# Side-chain swaps in a nanobody against a Cellvibrio protein

The target is a periplasmic metal-binding protein-related protein from Cellvibrio, possibly a single domain of it.

Target sequence: MTTLLVKNMTCGSCARHITQAVKALDPDAQLTIDIPARKVSIDSTQPVGDLVKAIEAVDYEVAVASE

Starting nanobody, numbered sequentially along the chain: EVQLVESGGGLVQAGDSLRLSCTASGRTSGILLHAWFRQAPGKEREFVSVISWVVRFIDYADSVRGRFSISADSAKNTVYLQMNSLKPEDTAVYYCAVSEWYRKSKGYPPDFYAHWGQGTQVTVSS

A model of the two together, with the target as the first chain:
């Protein structure tokens, strides 16, 4: 389970683009998205760096949540 | 907090090489980008180079591409800047900076970086 912060995820279409980007990398990924908190929790076997790159590729700033 | 300590600066002649080091300590677990900036007298702080070992990314300012090389020892939270073929225009205070955020293609403005070192002076005489 990887939790990411996604700085400009402000609406449902943002969440949909992020979900599509993650699923393109890992079709079996399960996501939980909290738009007000700007958090995306991802259950995936992909390395965290690849998840970060996938989301940045659709034009979002991304951080790994450390707590 | 994160503390950054730069070292390796000095006075050299045009054409010489120097290797700068930056060691991060404290709460380093969230750092995604490690960058070098420099500020010459009377000028704004400018981007030099960036590395991320988490996302395997390296980039350079055009003015230093081919002459400078950035590398990392991630186990020691240390990044290095190898500066070859130094020119008088490379004279500046060199700063290490880090960001917890990743973006690749939006430029490298100083305000994207939350933590900075105190800087190390590099002087290249003609």
């Amino acid at each position: 389970m990887t939790t990411l912060l996604v700085k400009n995820m402000t609406c449902g279409s943002c969440a949909r683009h992020i979900t599509q980007a993650v699923k393109a990398l890992d079709p079996d990924a399960q996501l939980t998205i909290d738009i007000p908190a700007r958090k995306v929790s991802i259950d995936s076997t992909q390395p965290v760096g690849d998840l970060v790159k996938a989301i940045e590729a659709v034009d979002y700033e991304v951080a790994v949540a450390s707590e | 907090e994160v503390q950054l300590v730069e070292s390796g600066g000095g006075l050299v002649q045009a054409g010489d090489s120097l290797r700068l080091s930056c060691t991060a300590s404290g709460r380093t677990s969230g750092i995604l980008l490690h960058a070098w900036f420099r500020q010459a007298p009377g000028k704004e702080r400018e981007f030099v180079s960036v590395i991320s070992w988490v996302v395997r990314f390296i980039d350079y300012a055009d003015s230093v591409r081919g002459r400078f090389s950035i590398s990392a020892d991630s186990a020691k939270n240390t990044v290095y800047l190898q500066m070859n073929s130094l020119k008088p225009e490379d004279t500046a205070v060199y700063y290490c900076a880090v960001s917890e955020w990743y973006r690749k293609s939006k430029g490298y403005p100083p305000d994207f970086y939350a933590h900075w070192g105190q800087g190390t002076q590099v002087t290249v005489s003609s």

All structures and effects are computed rather than measured, and each outcome comes from comparing predicted complexes.

## 1. S29L and L32F

With S29L and L32F in the nanobody's CDR1, predicted affinity is lower. Originally, S29 grazes target S66 and L32 packs against target V64. The mutant has no reliable pose, so crowding by the larger side chains is only a guess. The starting design remains the baseline.

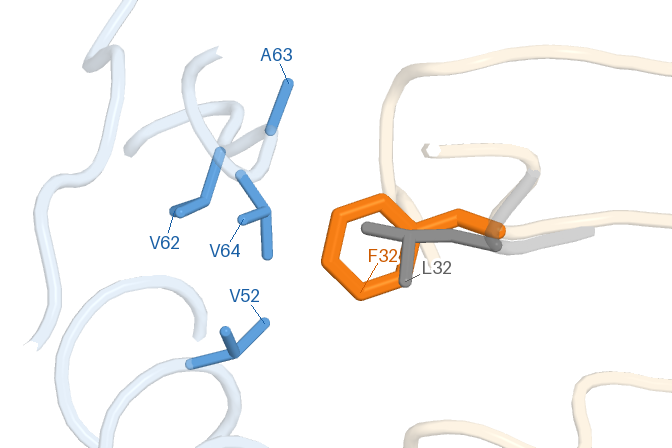
L32F near target V52 and V62–V64, with the old side chain gray, the new one orange and target residues blue. Only one of the repeated predictions is pictured each time, with dashes for its possible hydrogen bonds; only those that persist from model to model count as bonds in the text.

## 2. V54T and A114S

V54T in CDR2 and A114S in CDR3 send computed binding up. Both add a hydroxyl, but position 54 still only brushes target V48 and G49, and position 114 makes no lasting contact. The gain is unexplained by these contacts, and both swaps enter the baseline.

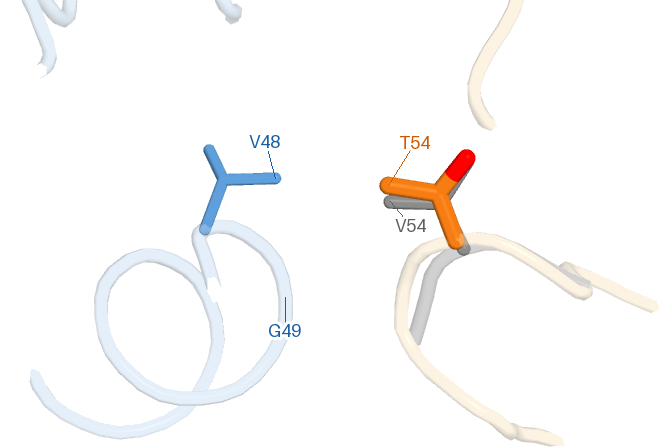
V54T near target V48 and G49.

## 3. R56D and K104R

Combining R56D in CDR2 with K104R in CDR3 makes predicted affinity much lower. In the baseline, R56 forms a salt bridge with target D50, and K104 has a backbone hydrogen bond to target E56. Aspartate might repel D50, but the mutant yields no dependable pose and is discarded.

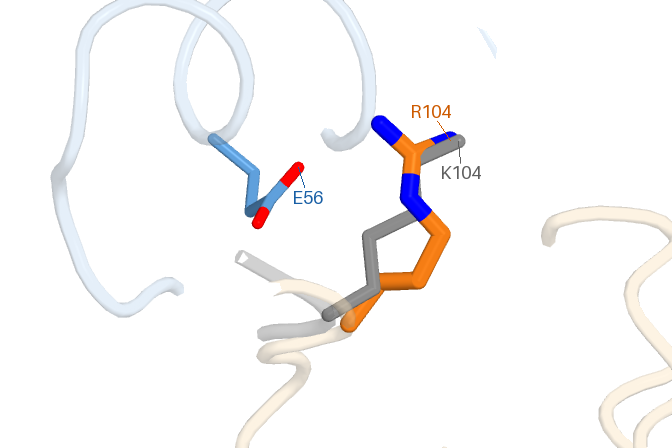
K104R near target E56.

## 4. R56G and R103S

Swapping two arginines, R56G and CDR3's R103S, leaves computed binding about level. Their salt bridges to target D50 and E61 disappear, so neither seems indispensable. Nanobody K106 now packs against E61 and may compensate. The baseline stands.

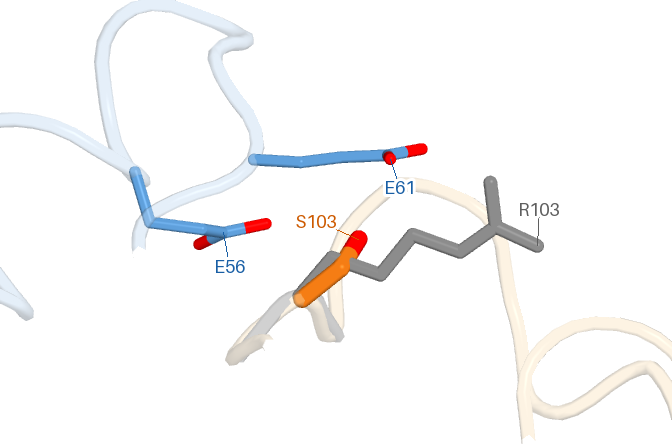
R103S near target E56 and E61.

## 5. G30H and E100Y

After G30H in CDR1 and E100Y in CDR3, computed binding goes up sharply. Histidine packs against target V64, where glycine had no stable contact. Position 100 lightly touches target V62 and A63, and now V64 too. Rings plausibly suit this nonpolar strand, though the two contributions cannot be separated. Both are carried forward.

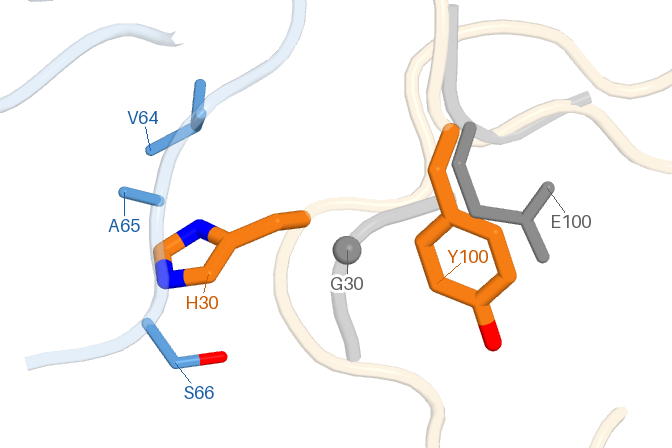
E100Y and G30H near target V64, A65 and S66.

## 6. T54R and R56D

The CDR2 pair T54R and R56D gives far lower predicted affinity. Arginine, like threonine, merely skims target V48 and G49. Aspartate loses the bridge to target D50 and only grazes target K53, whose like charge lay close to R56. An acid may be unwelcome near D50. Neither swap is kept.

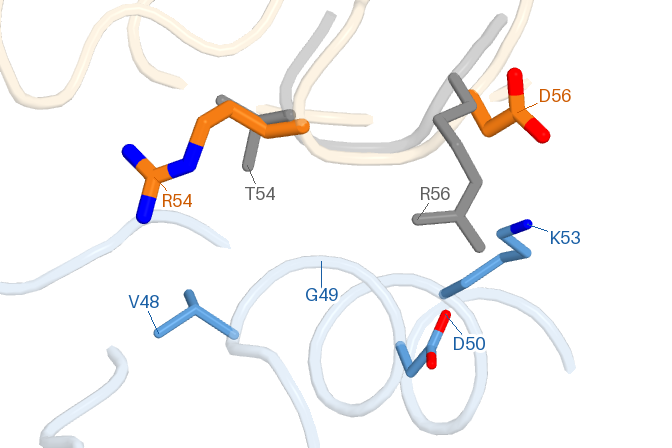
T54R and R56D near target V48, G49, D50 and K53.

## 7. H34T

On its own, H34T in CDR1 drives computed binding steeply down. H34 has no persistent target contact, yet the mutant cannot be placed reliably. The histidine may support the binding loops from within the nanobody, and it stays.

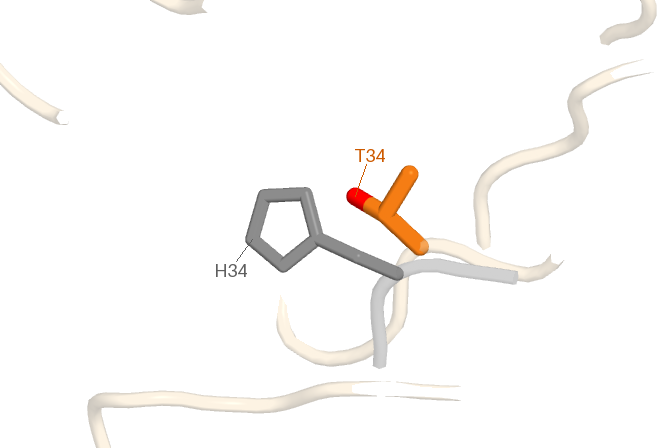
H34T, with no target residue close enough to draw.

## 8. R56D and Y108G

When R56D accompanies Y108G in CDR3, predicted affinity is again much lower. Position 56 loses its bridge to target D50, while neither residue at 108 holds a target contact. Aspartate is a recurring suspect, but glycine could also loosen CDR3. The baseline is unchanged.

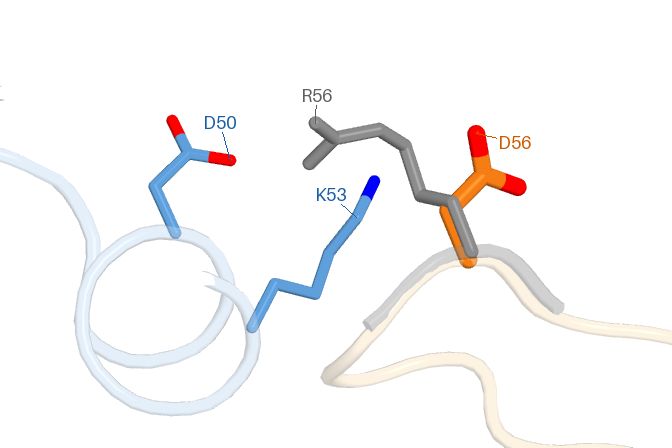
R56D near target D50 and K53.

## 9. R56H and Y100R

R56H with Y100R brings computed binding down heavily. The bridge to target D50 goes, and nanobody H30 shifts from target V64 to S66. Arginine at 100 brushes target L5 and V62–V64, a nonpolar surface that probably suits a charge poorly. The mutant is set aside.

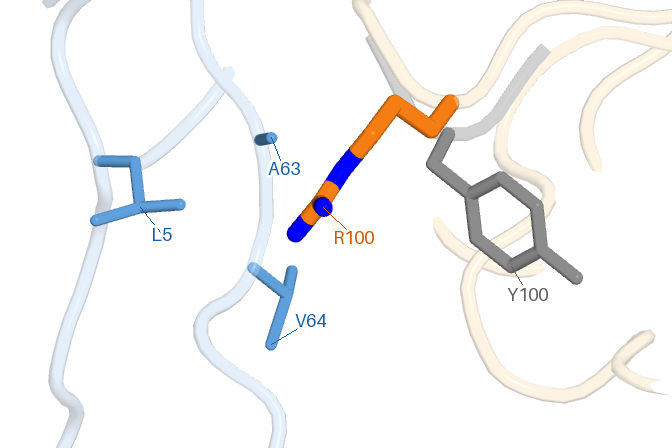
Y100R near target L5, A63 and V64.

## 10. R103K

For the single swap R103K, predicted affinity is higher. Like the baseline's arginine, lysine bridges to target D59 and packs against target E61, but it also packs on D59. Nanobody K106 gains a salt bridge to E61. The slimmer side chain may let both lysines fit this acidic loop, and this becomes the baseline.

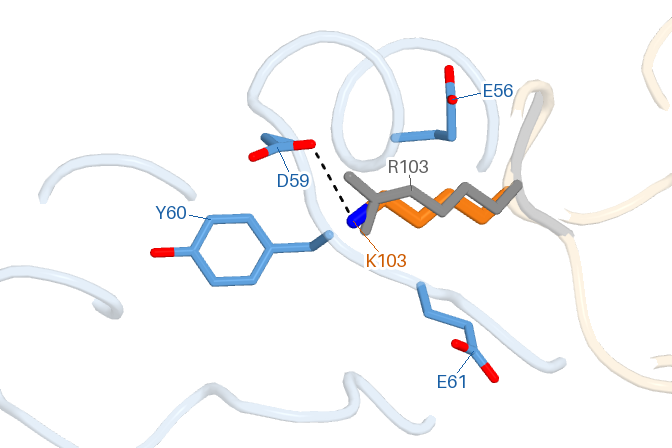
R103K near target E56, D59, Y60 and E61.

## 11. Y100F

Y100F removes a hydroxyl, and computed binding goes down. The ring's light contact with target V62–V64 persists, but nanobody V55 stops packing on target G49, and K103 on target D59. The hydroxyl may help indirectly by positioning the loops. Tyrosine is retained.

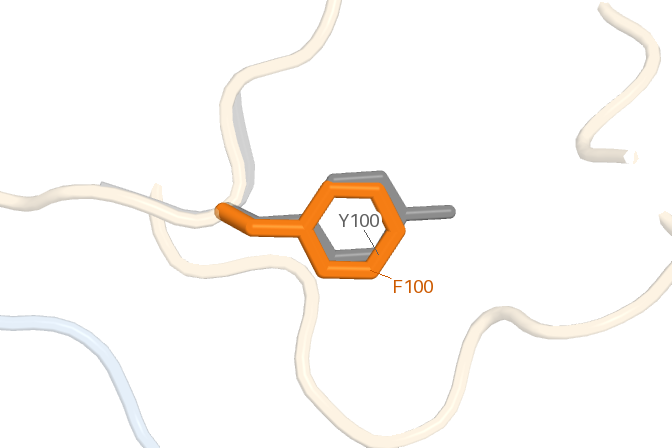
Y100F, with no target residue within drawing range.

## 12. R56E and Y100F

Pairing R56E with Y100F leaves predicted affinity essentially unchanged. The bridge to target D50 is lost, as is a backbone hydrogen bond from nanobody V55 to target K53. Since Y100F alone is unfavorable, glutamate appears to offset it, perhaps by easing repulsion with K53. Simple repulsion by D50 therefore cannot explain the aspartate mutants. The baseline holds.

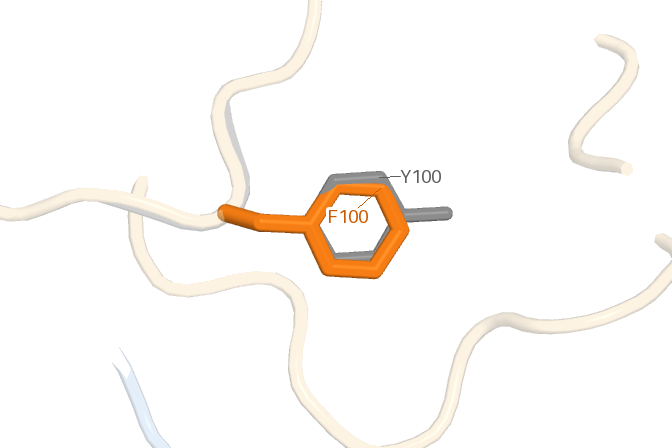
Y100F in the double mutant, with no target residue near enough to show.

## 13. L32Y and R56K

With L32Y and R56K, computed binding goes down a long way. Leucine packs against target V64 in the baseline, and lysine preserves the charge that pairs with target D50. No trustworthy pose emerges, as with the mutant carrying L32F, hinting that position 32 lacks room for a ring. Both swaps are dropped.

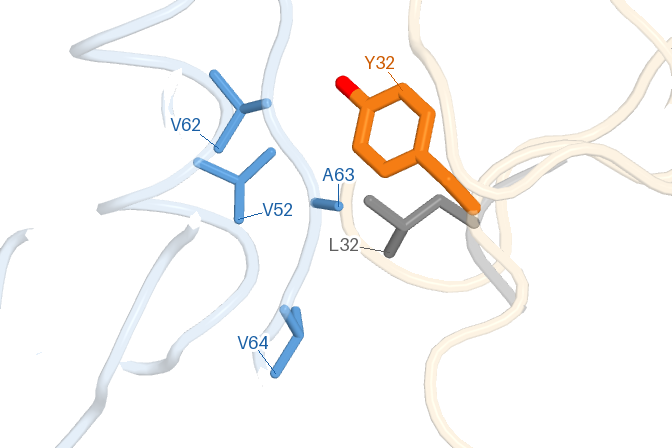
L32Y overlaid on the earlier pose, near target V52 and V62–V64.

## 14. T54N and F112L

Predicted affinity for T54N plus CDR3's F112L is far lower. Baseline T54 hardly meets target V48 and G49, whereas F112 packs against target E61. Losing that flat ring may matter more, but the mutant's placement is too uncertain to tell. Neither is adopted.

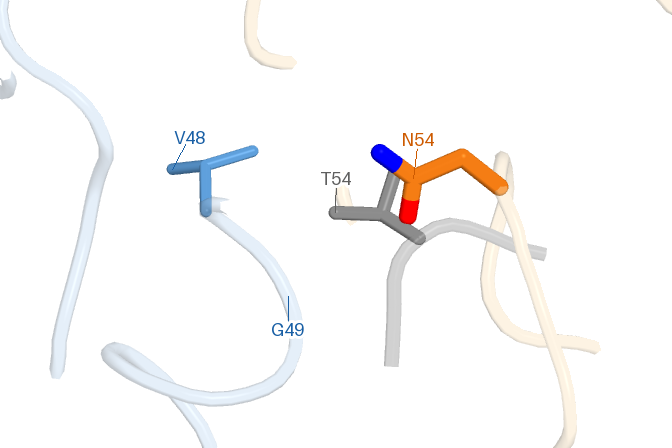
T54N overlaid on the earlier pose, near target V48 and G49.

## 15. Y100Q and Y102K

Y100Q and Y102K replace two CDR3 tyrosines, and computed binding drops steeply. Y100 touches the target lightly, but Y102 packs against target V52 and E56 and shares a backbone hydrogen bond with target V62. Flexible polar side chains probably replace the rings poorly, although no reliable pose shows how. Both tyrosines stay.

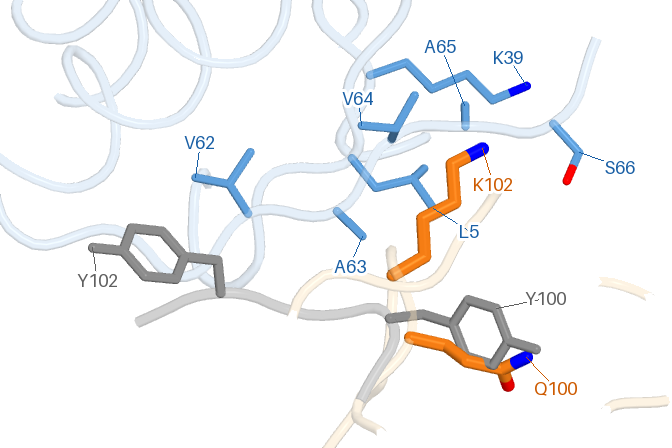
Y102K and Y100Q overlaid on the earlier pose, near target L5, K39 and V62–S66.

## 16. Y102R and F112L

Under Y102R and F112L, predicted affinity is much lower. These swaps remove the rings that rest on target V52, E56 and E61. Arginine could in principle pair with E56, but the model finds no convincing complex. The baseline is kept.

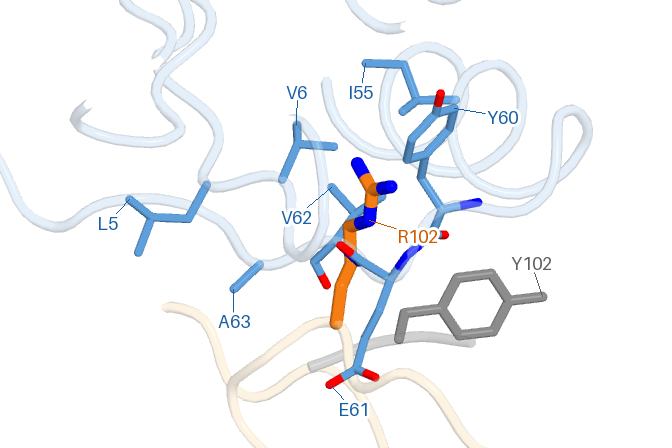
Y102R overlaid on the earlier pose, near target L5, V6, I55 and Y60–A63.

## 17. T54R and P109L

T54R together with P109L in CDR3 takes computed binding up. Where threonine only grazed the target, arginine forms a salt bridge with its terminal E67. Nanobody H30 gains packing on E67 and hydrogen bonds to E67 and the target V64 backbone, while K103 stops packing on target D59.

Position 109 makes no steady contact before or after. Because T54R formed no such bridge alongside R56D, its effect seems to depend on context. Both swaps join the baseline.

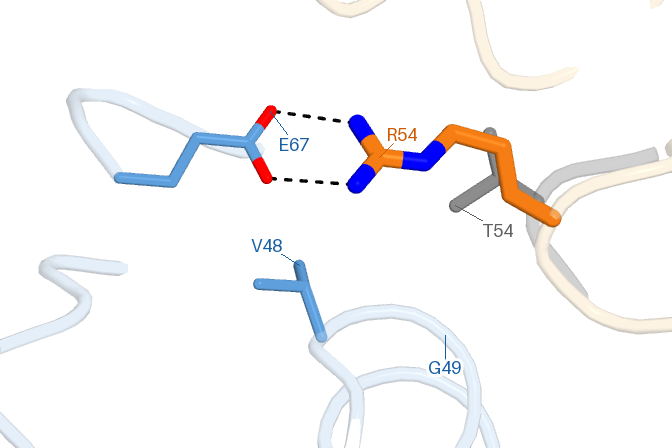
T54R near target V48, G49 and E67.

## 18. H30G and R54V

H30G and R54V restore two starting residues, and predicted affinity is lower. Glycine gives up the packing and hydrogen bonds with target V64 and E67, and valine trades the E67 bridge for a faint touch on target V48 and G49. This supports a joint role for H30 and R54, which both remain.

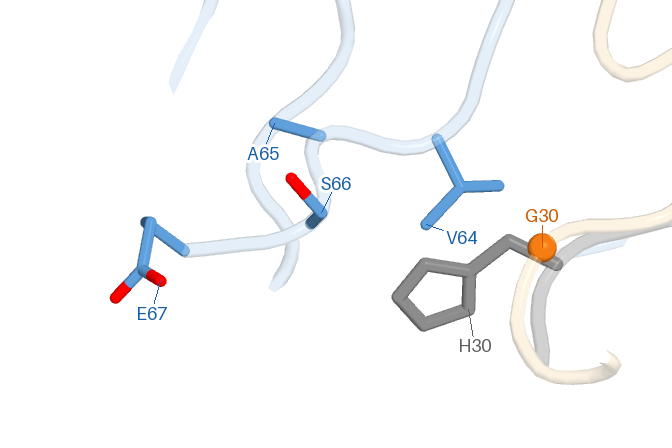
H30G near target V64–E67.

## 19. Y102L and F112T

With Y102L and F112T, computed binding goes down markedly. Smaller side chains replace the rings lying against target V52, E56 and E61, and the pose becomes unreliable. Leucine's hydrophobicity does not rescue the pair, though either swap could be responsible. The baseline is retained.

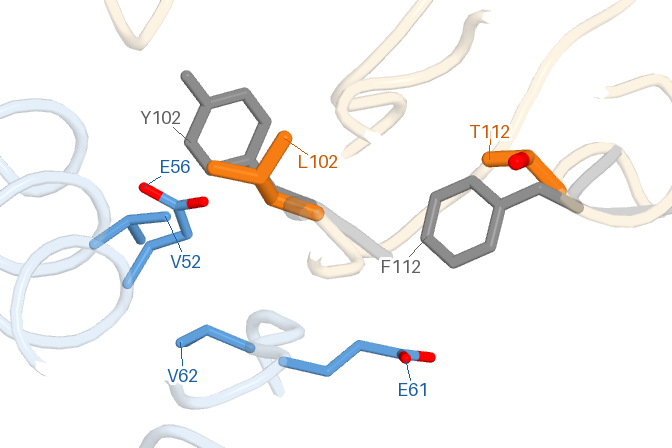
Y102L and F112T overlaid on the earlier pose, near target V52, E56, E61 and V62.

## What the target favors

The best design is mutant 17, which differs from the start by G30H, V54R, E100Y, R103K, P109L and A114S. Its predicted affinity is far higher, and its interface is modelled with confidence.

Final sequence: EVQLVESGGGLVQAGDSLRLSCTASGRTSHILLHAWFRQAPGKEREFVSVISWRVRFIDYADSVRGRFSISADSAKNTVYLQMNSLKPEDTAVYYCAVSYWYKKSKGYLPDFYSHWGQGTQVTVSS

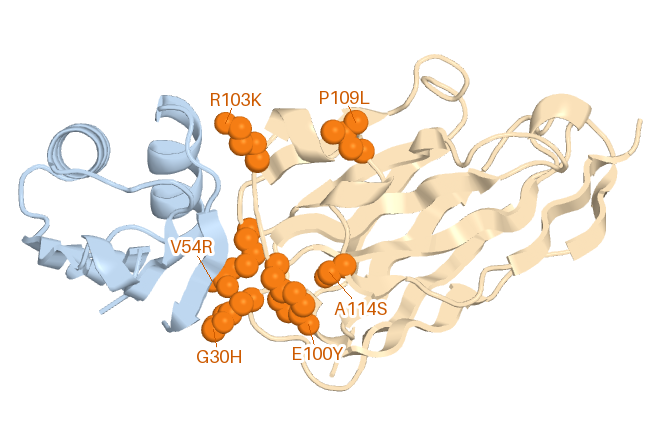
The final complex, with the target pale blue, the nanobody pale orange and side chains that differ from the start as orange spheres.

The predictions favor an aromatic CDR3 core. Nanobody W101, never varied, covers target L5, K7 and E61–A63. Y102 packs on target V52 and E56 and pairs with the V62 backbone, while F112 rests on target E61. Nearby, nanobody L32 packs on target V64, and V55 on the helix at target G49, V52 and K53. Tyrosine is preferred over phenylalanine at nanobody position 100.

Around this core, the models favor positive partners for the target's acids: K103 for D59, K106 for E61 and R54 for E67. Nanobody H30 adds packing and hydrogen bonds at target V64 and E67, and K104 has a backbone hydrogen bond to target E56. The bridge from nanobody R56 to target D50 appears replaceable.

The predictions argue against threonine at nanobody position 34. They also disfavor rings at 32, aspartate at 56 and loss of the aromatics at 102 and 112, although those changes appear only in double mutants.